Student: The target is a flavin reductase like domain-containing protein from Alphaproteobacteria: MGTFATGVCVVCARNAYGEAIGMTVNSFSSVSLDPPLVLVCLGEESPRAQAIINAGKFSISMLGETQLGISNHFALPGQGLAGEGMLKDGQSTTPIVPNAASVVECEVETQYPGGDHVILIGRVTHLETNVDVGPLIYYRGAYRKLNGEV
The starting binder is an antibody Fv: VH: EVQLQQSGPGLVKPSQTLSLTCAISGDSASIYGDTLNWIRQSPSRGLEWLGRTNGAEEPYNDYAVSVKSRITINPDTSKNQFSLQLNSVTPEDTAVYYCARSTVDPFSRSGPLGLDVWGQGTMVTVSS VL: QAVVTQPASVSGSPGQSITISCTGTSSDVGRLDYVSWYQQHPGKAPKLIIYEDSKRPSGISYRFSGSKSGNTASLTISGLQAEDEANYYCSSDSREISFGGGTKVTVL

The two are predicted to dock like this:
């Protein structure tokens, strides 16, 4: 059930083989301003989730309204390997989605169990916002974009 | 239930372009939320995945290396369809062609993430 | 690219269990990713019966089960029935999808 509208994010890291991977989620939340902390929730049994945690650092790219193709790609089952040109190095060399609405780069701070998910806490080391890019929204089982201000 | 209906010619001459279309119908599904794939099957090579598109407006297509130089997959959201074009065909491209989709659940909800809906298949013969 | 190998045929009697193997290459390049299994009756399109190594789509009998260990995946059909006679394909689901050569199941 998707009656709670969310943004759409891709969590990126390098796996143990040095390959850039991504995982589509909507479980992003801010946690703290000082220290700057965020969270994402990752499926506990996903091999990508474990690879991201083991990498020790990761990024969260909040996708723009034209980026549903990237969202679908990183939602596919498998290792989450990027196609050519889908990811680039961020400021910490962690992979990021180019031209996203915003990007945070994080070091893993800690993790908590959350049933069938892991709550991953990230300490933000870099932040970039692209003010001209509207966000990709997920609501009621479909991708959406913002229409206007109320 | 979602259904995929294929259309296109069954005979193509060598060196020409094979063109097939797959229409999506049924419930409220659209091509925005699915990966949309083309697969072919021949007695000599079995099932062979050719490629997919991941969206409608800026698709990030993935193509099999074996056909990458000759293949294009295009979504058409206004018609709820997607197409295959395979250039410069030879008799080795003779096969039954299938379209198939995966309903991507982007947020780890239950649901089939494999190729769960297939078209009926189109036999394409490449011959003079 | 992964090369995915299946036996050409497997047979069993009604009521028995059979297992079909699906093996990637042993190198890092050819390792299996997530595995799907498809059943195909003559003249029909393939039908998804297992995805993500071991999950069943809605409507698929519990007699079908999938597993993966290392670089080998297995499809087990328990309580074999005449209608299970078909070709079965595994796939390694990565950036590309790589199908095995298929296994003909014969019910004796």
């Amino acid at each position: 059930m998707g009656t709670f509208a969310t943004g759409v994010c891709v969590v990126c890291a390098r796996n143990a083989y040095g390959e850039a991977i991504g995982m589509t989620v909507n479980s992003f939340s801010s946690v703290s301003l000082d220290p700057p902390l965020v969270l994402v929730c990752l499926g506990e049994e996903s091999p990508r989730a474990q690879a991201i945690i083991n990498a020790g650092k990761f990024s969260i790219s909040m996708l723009g309204e034209t980026q549903l193709g990237i969202s679908n790609h990183f939602a596919l089952p498998g290792q989450g390997l990027a196609g050519e040109g889908m990811l680039k190095d961020g400021q910490s060399t962690t992979p990021i989605v180019p031209n996203a609405a915003s990007v945070v780069e994080c070091e893993v701070e800690t993790q908590y169990p959350g049933g069938d998910h892991v709550i991953l806490i990230g300490r933000v080391t870099h932040l970039e916002t692209n003010v001209d890019v509207g966000p990709l929204i997920y609501y009621r089982g479909a991708y959406r974009k913002l229409n206007g201000e109320v | 239930e979602v259904q995929l209906q294929q259309s296109g010619p069954g005979l193509v001459k060598p060196s020409q372009t094979l063109s097939l279309t797959c229409a999506i119908s049924g419930d409220s599904a659209s091509i925005y939320g699915d990966t949309l794939n083309w697969i072919r099957q021949s007695p000599s090579r079995g099932l062979e995945w050719l490629g997919r598109t991941n969206g409608a407006e800026e698709p990030y297509n993935d193509y099999a290396v074996s056909v990458k130089s000759r293949i294009t997959i295009n979504p058409d959201t206004s018609k709820n369809q997607f197409s295959l074009q395979l250039n410069s065909v030879t008799p080795e491209d003779t096969a039954v062609y299938y379209c198939a989709r995966s309903t991507v659940d982007p947020f780890s909800r239950s649901g089939p993430l494999g190729l769960d809906v297939w078209g009926q298949g189109t036999m394409v013969t490449v011959s003079s | 690219q992964a090369v995915v190998t299946q036996p050409a045929s497997v047979s069993g009697s009604p009521g028995q269990s059979i297992t079909i193997s699906c093996t990637g290459t042993s190198s890092d390049v050819g390792r299996l990713d997530y595995v799907s299994w498809y059943q195909q009756h003559p003249g029909k399109a393939p039908k998804l019966i297992i995805y993500e190594d071991s999950k069943r789509p809605s409507g698929i009998s519990y007699r079908f089960s999938g597993s993966k260990s290392g670089n080998t995946a297995s499809l087990t059909i328990s309580g074999l029935q005449a209608e299970d006679e078909a070709n079965y394909y595994c796939s390694s689901d990565s950036r590309e999808i790589s199908f095995g050569g298929g296994t003909k199941v014969t019910v004796l």
Where do they meet?

Tutor: Mainly along the target's helix around G69, N72 and H73 and the following loop, with L76 and P77. VH F107 also reaches a patch formed by V8, T24, V25, N26 and Y138. Antibody residues carry VH or VL and are numbered sequentially along each chain; unlabelled residues are the target's. Every structure and binding effect here is computed, not measured.

Student: What happens with VH D34E/R109E/P112T?

Tutor: It is predicted to be helpful and becomes the baseline. In CDR-H3, VH R109 had no lasting contact, whereas glutamate lies against M23 and S46 and hydrogen-bonds to the G43 backbone. VH 34 still grazes N72, and VH 112 stays free. The pose shifts, costing VH N54 its backbone hydrogen bond to N72 and VH Y60 its contact with G69. No single substitution can be credited.

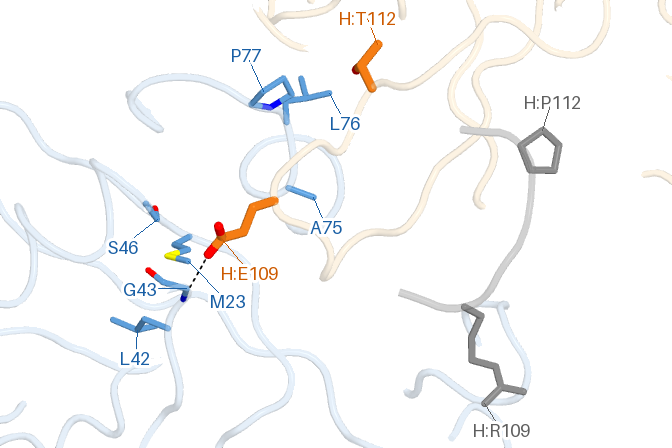
VH R109E/P112T near M23, G43 and S46, with the old binder laid onto the new pose, old side chains gray, new ones orange and target residues blue. Only one of the repeated predictions is pictured each time, with dashes for its possible hydrogen bonds; the discussion ignores those that don't recur across predictions.

Student: And VH E109P?

Tutor: The prediction is essentially unchanged, so the baseline stays. Proline gives up the glutamate's packing and hydrogen bond, which suggests those contacts contribute little.

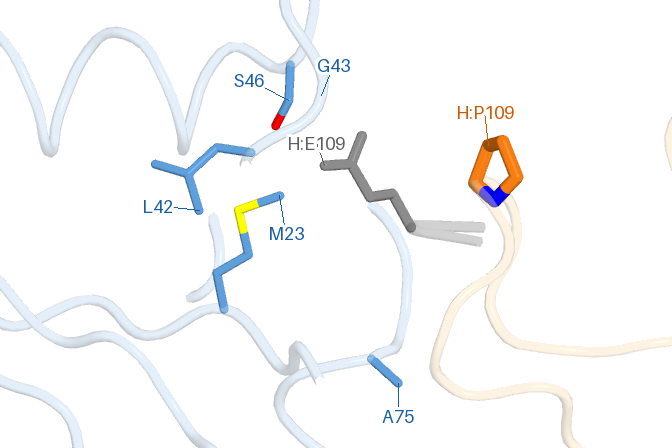
VH E109P with M23, G43 and S46.

Student: What about VL D93L, in CDR-L3?

Tutor: It is predicted to be harmless, but is not kept. Aspartate only brushes P77, while leucine rests on it. A nonpolar side chain suits a proline ring, yet this added contact brings no evident benefit.

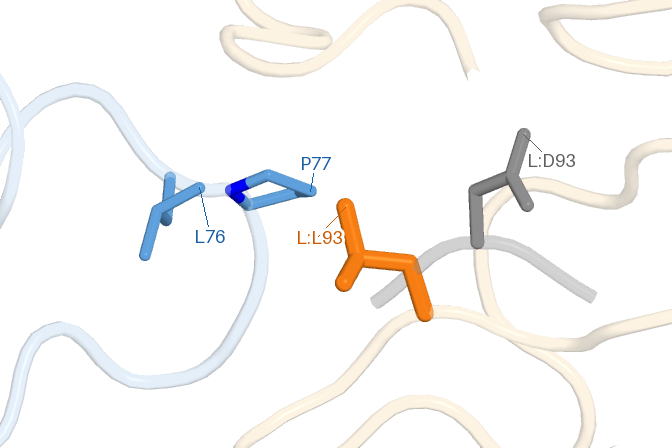
VL D93L with L76 and P77.

Student: How does VH E34R fare?

Tutor: It ranks lower. This CDR-H1 position loses its faint contact with N72, and the salt bridge from VH E57 to K145 disappears. The charge reversal may disturb neighbouring loops indirectly.

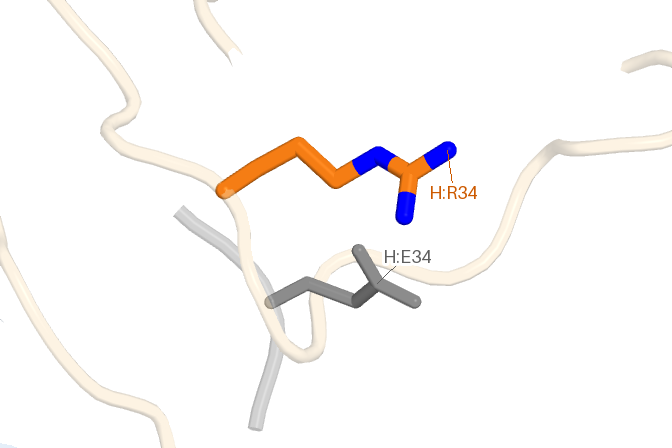
VH E34R, with no target residue near enough to draw.

Student: And VH N54D, in CDR-H2?

Tutor: That is a predicted loss. Asparagine sits against G69, but aspartate only skims L68, G69 and N72. VH E57 loses K145, and VH E58 its hydrogen bond to T66. Trading a neutral amide for another negative charge may unsettle this already acidic loop.

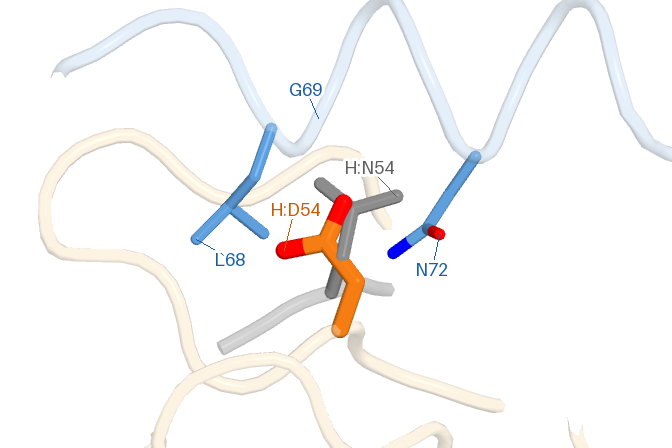
VH N54D with L68, G69 and N72.

Student: What does VH V104Q/P106F do?

Tutor: It comes out far behind in the prediction. VH V104 grazed N72 and VH P106 lay against Y138 and Y143; now no reliable pose emerges. Proline may both shape CDR-H3 and fit those aromatic rings, but either substitution could be responsible.

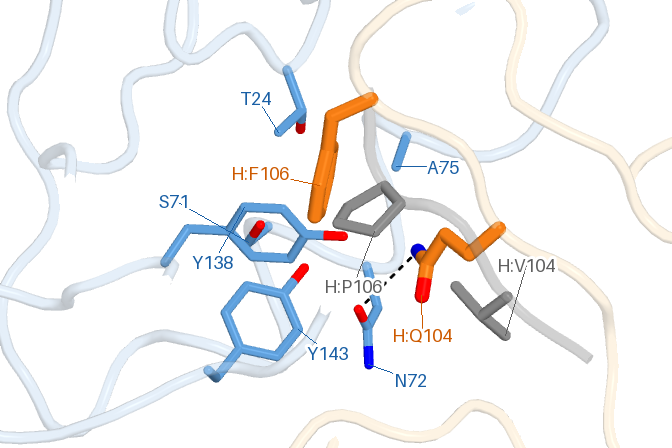
VH V104Q/P106F with N72, Y138 and Y143.

Student: Suppose VH E34R is paired with VL S94Y?

Tutor: The pair is predicted to be harmful. VL S94 hardly reached P77, whereas tyrosine hydrogen-bonds to E19 and lies against Q79 and L81. VH T35 gains L76, and VH N54 gains N72. But the arginine again has no steady partner, and the links to K145 and T66 go. The added contacts do not rescue a variant carrying VH E34R.

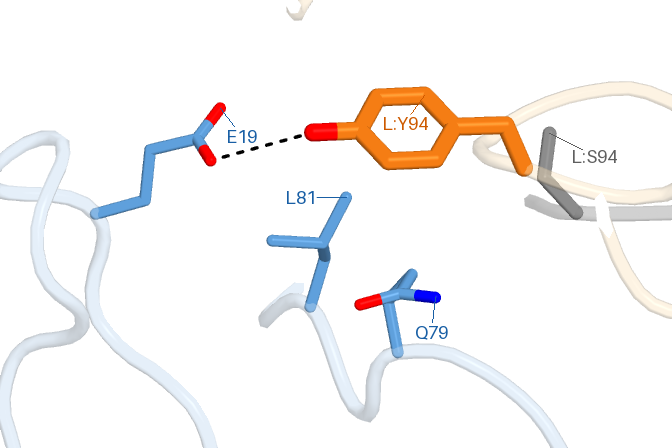
VL S94Y with E19, Q79 and L81, the old binder laid onto the new pose.

Student: What about VH Y60H/G111S with VL D93R?

Tutor: It ranks far lower. Previously VH Y60 leaned on M86, while VH G111 skimmed A75 and P77, and VL D93 brushed P77. The variant has no dependable pose. More polar histidine may suit methionine poorly, but the three effects cannot be separated.

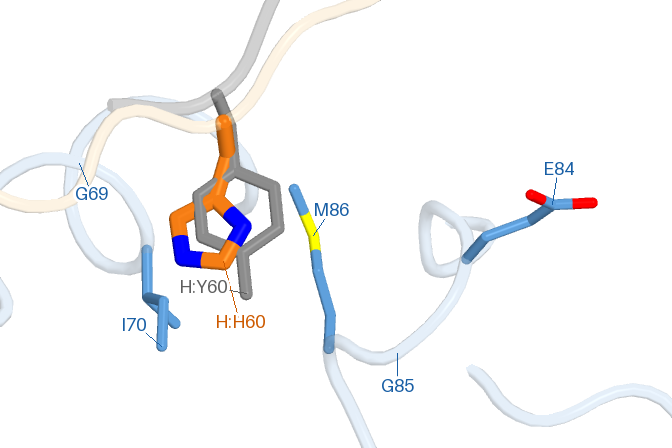
VH Y60H with G69, I70 and M86.

Student: And VH G111Y alone?

Tutor: It comes out behind in the prediction. Tyrosine presses against A75 and L76, where glycine made only glancing contact with A75 and P77. The extra packing does not explain a loss; perhaps CDR-H3 needs glycine's backbone freedom or small size here.

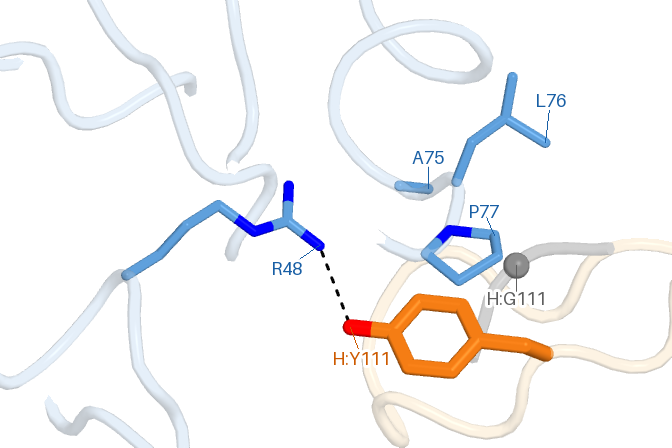
VH G111Y with A75, L76 and P77.

Student: How about VH F107L/G111P?

Tutor: This is a predicted loss. Leucine keeps V25, N26 and Y138 but misses V8 and T24, which phenylalanine reached. Proline, like glycine, just grazes A75 and P77. A new salt bridge from VH K68 to E84 and a hydrogen bond from VH E109 to H117 do not compensate. Poorer filling of the patch or a stiffer loop could be the cause.

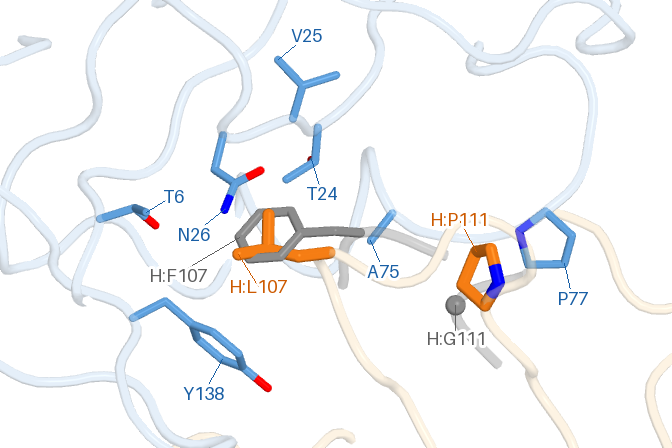
VH F107L/G111P with T24, V25, N26, A75, P77 and Y138.

Student: What comes of VH N54L/F107Y/G111R?

Tutor: It ranks lower. VH L54 trades G69 for N72 and H73, with a backbone hydrogen bond to N72. VH R111 lies along A75, L76 and P77, bonding to the A75 backbone. VH Y107 keeps N26 and Y138 and bonds to the M1 backbone, but leaves V8, T24 and V25. Its hydroxyl may be unwelcome in that patch, though glycine's removal is also suspect.

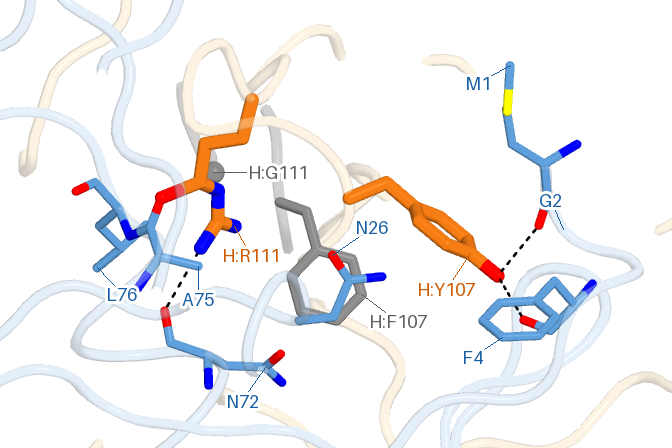
VH F107Y/G111R with M1, N26, A75 and L76.

Student: And VH N54E/F107M with VL S94Y?

Tutor: That is a large predicted loss. With no trustworthy pose, nothing can be said about what replaces VH N54 on G69, VH F107 in its patch or VL S94 near P77. An acid at VH 54 and removal of the phenylalanine ring both echo earlier losses, but neither is isolated here.

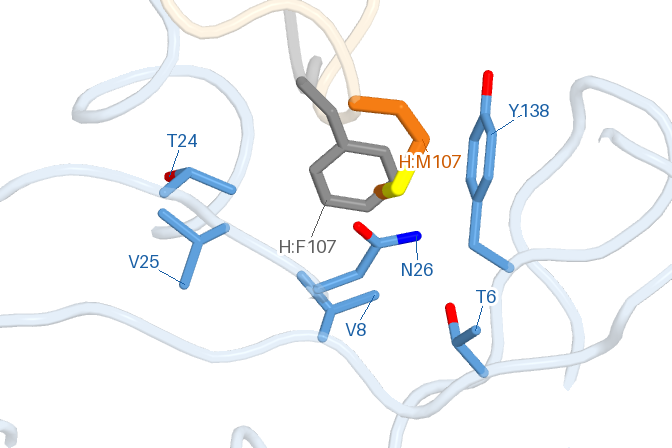
VH F107M with V8, T24, V25, N26 and Y138.

Student: What does VH V104H do?

Tutor: It ranks about level, and the baseline stands. Histidine settles against A75, where valine grazed N72, while VH N54 gains L68 and VH Y60 gains G69. The position apparently has room for a larger, polar residue, which hints that VH P106F was the bigger problem earlier.

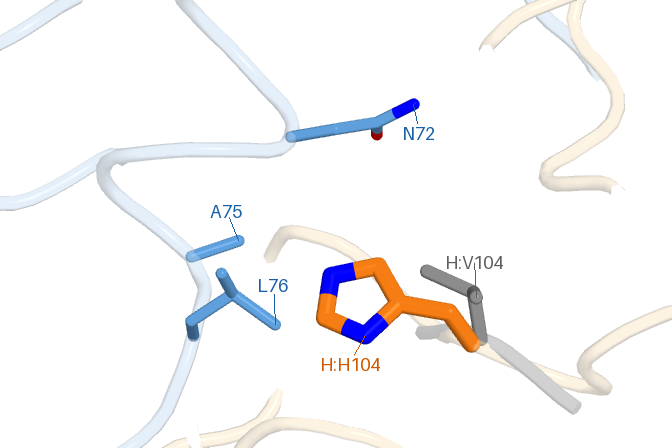
VH V104H with N72, A75 and L76.

Student: And VH E109D?

Tutor: It is predicted to be harmless and is not adopted. The shorter acid keeps M23 and S46 but loses the hydrogen bond to G43. As with proline, that bond looks dispensable.

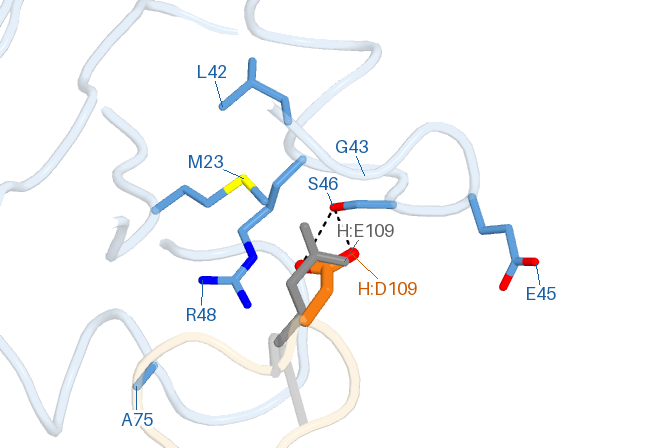
VH E109D with M23, G43 and S46.

Student: How does VH Y60I/L115M fare?

Tutor: It comes out ahead in the prediction and becomes the baseline. In CDR-H2, tyrosine engaged only M86, while isoleucine also meets G69 and I70. A compact, branched side chain plausibly fits this nonpolar surface better. VH 115 has no steady target contact before or after, but an indirect contribution remains possible.

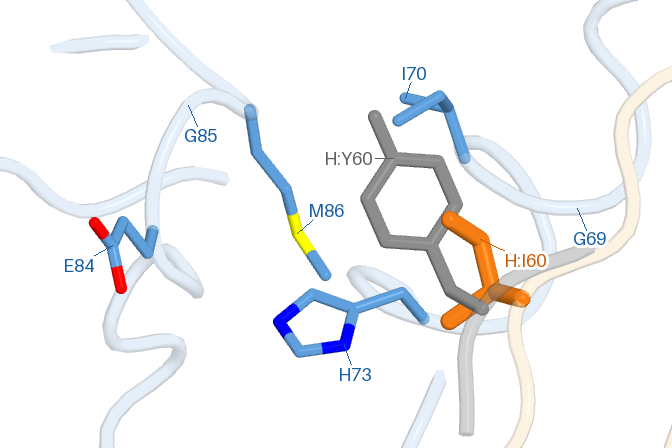
VH Y60I with G69, I70 and M86.

Student: What about VH G55A/I60Y/E109K?

Tutor: It ranks far lower. VH 55 skims L68 either way, tyrosine retreats to M86 alone, and lysine loses the glutamate's contact with M23 and hydrogen bond to S46. VH Y32 leaves Y143 and K145, and new contacts with N72, L76 and E84 do not make up for the changes. Reverting VH 60 may hurt, as may a positive charge near R48, but the blame cannot be divided.

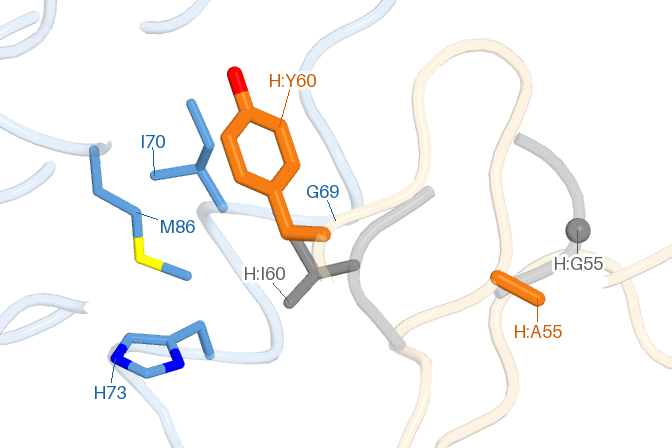
VH G55A/I60Y with G69, I70, H73 and M86.

Student: And VH G114L?

Tutor: It is a predicted gain and becomes the baseline. Glycine had no lasting contact, while leucine lies against P77, a good nonpolar match. The pose shifts: VH G33 makes a backbone hydrogen bond to N72, and VH N54 packs against N72 and bonds to the G69 backbone. VH Y32 loses K145, VH E109 loses M23 and VH L113 loses L76. Since VL L93 also reached P77 without benefit, the repositioning may matter as much as the contact.

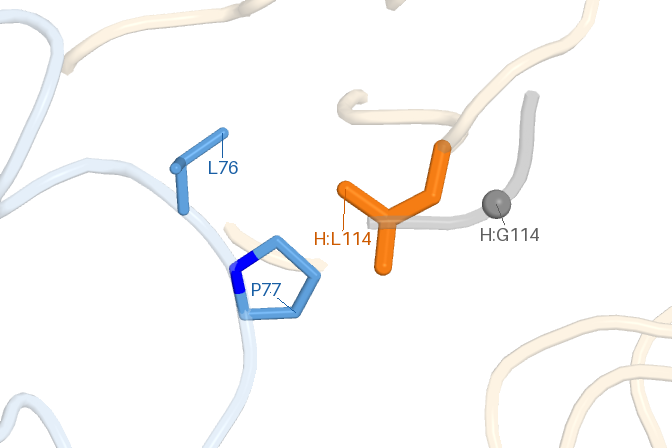
VH G114L with L76 and P77, the old binder laid onto the new pose.

Student: Which design is best overall?

Tutor: That one, carrying VH D34E/Y60I/R109E/P112T/G114L/L115M with VL unchanged. It ranks far higher than the start, with a confidently predicted interface: VH: EVQLQQSGPGLVKPSQTLSLTCAISGDSASIYGETLNWIRQSPSRGLEWLGRTNGAEEPINDYAVSVKSRITINPDTSKNQFSLQLNSVTPEDTAVYYCARSTVDPFSESGTLLMDVWGQGTMVTVSS VL: QAVVTQPASVSGSPGQSITISCTGTSSDVGRLDYVSWYQQHPGKAPKLIIYEDSKRPSGISYRFSGSKSGNTASLTISGLQAEDEANYYCSSDSREISFGGGTKVTVL

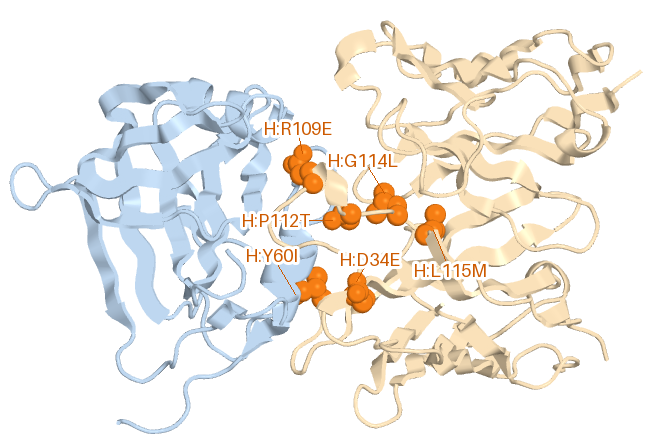
The whole final complex, with the target pale blue, the binder pale orange and side chains that differ from the start as orange spheres.

Student: So what does this target want from a binder?

Tutor: The predictions favor nonpolar packing in three places. VH I60, compact and branched, covers G69, I70, H73 and M86. VH L114 lies on P77, alongside VH T112 and VL Y34. VH F107 fills the patch from V8 to Y138, with VH P106 against Y138 and Y143; both are best retained, although they change only in combinations.

On the helix, they favor neutral hydrogen bonding, with VH N54, VH T35 and the VH G33 backbone all engaging N72. Around the edge, VH E57 pairs with K145, VH E58 with T66 and VH E109 with R48, though VH 109 tolerates aspartate or proline on an earlier baseline.

They disfavor arginine at VH 34, an acid at VH 54 and replacing VH G111, and they give no support to lysine at VH 109. Extra contacts alone are a poor guide, since several variants add them and still rank level or lower.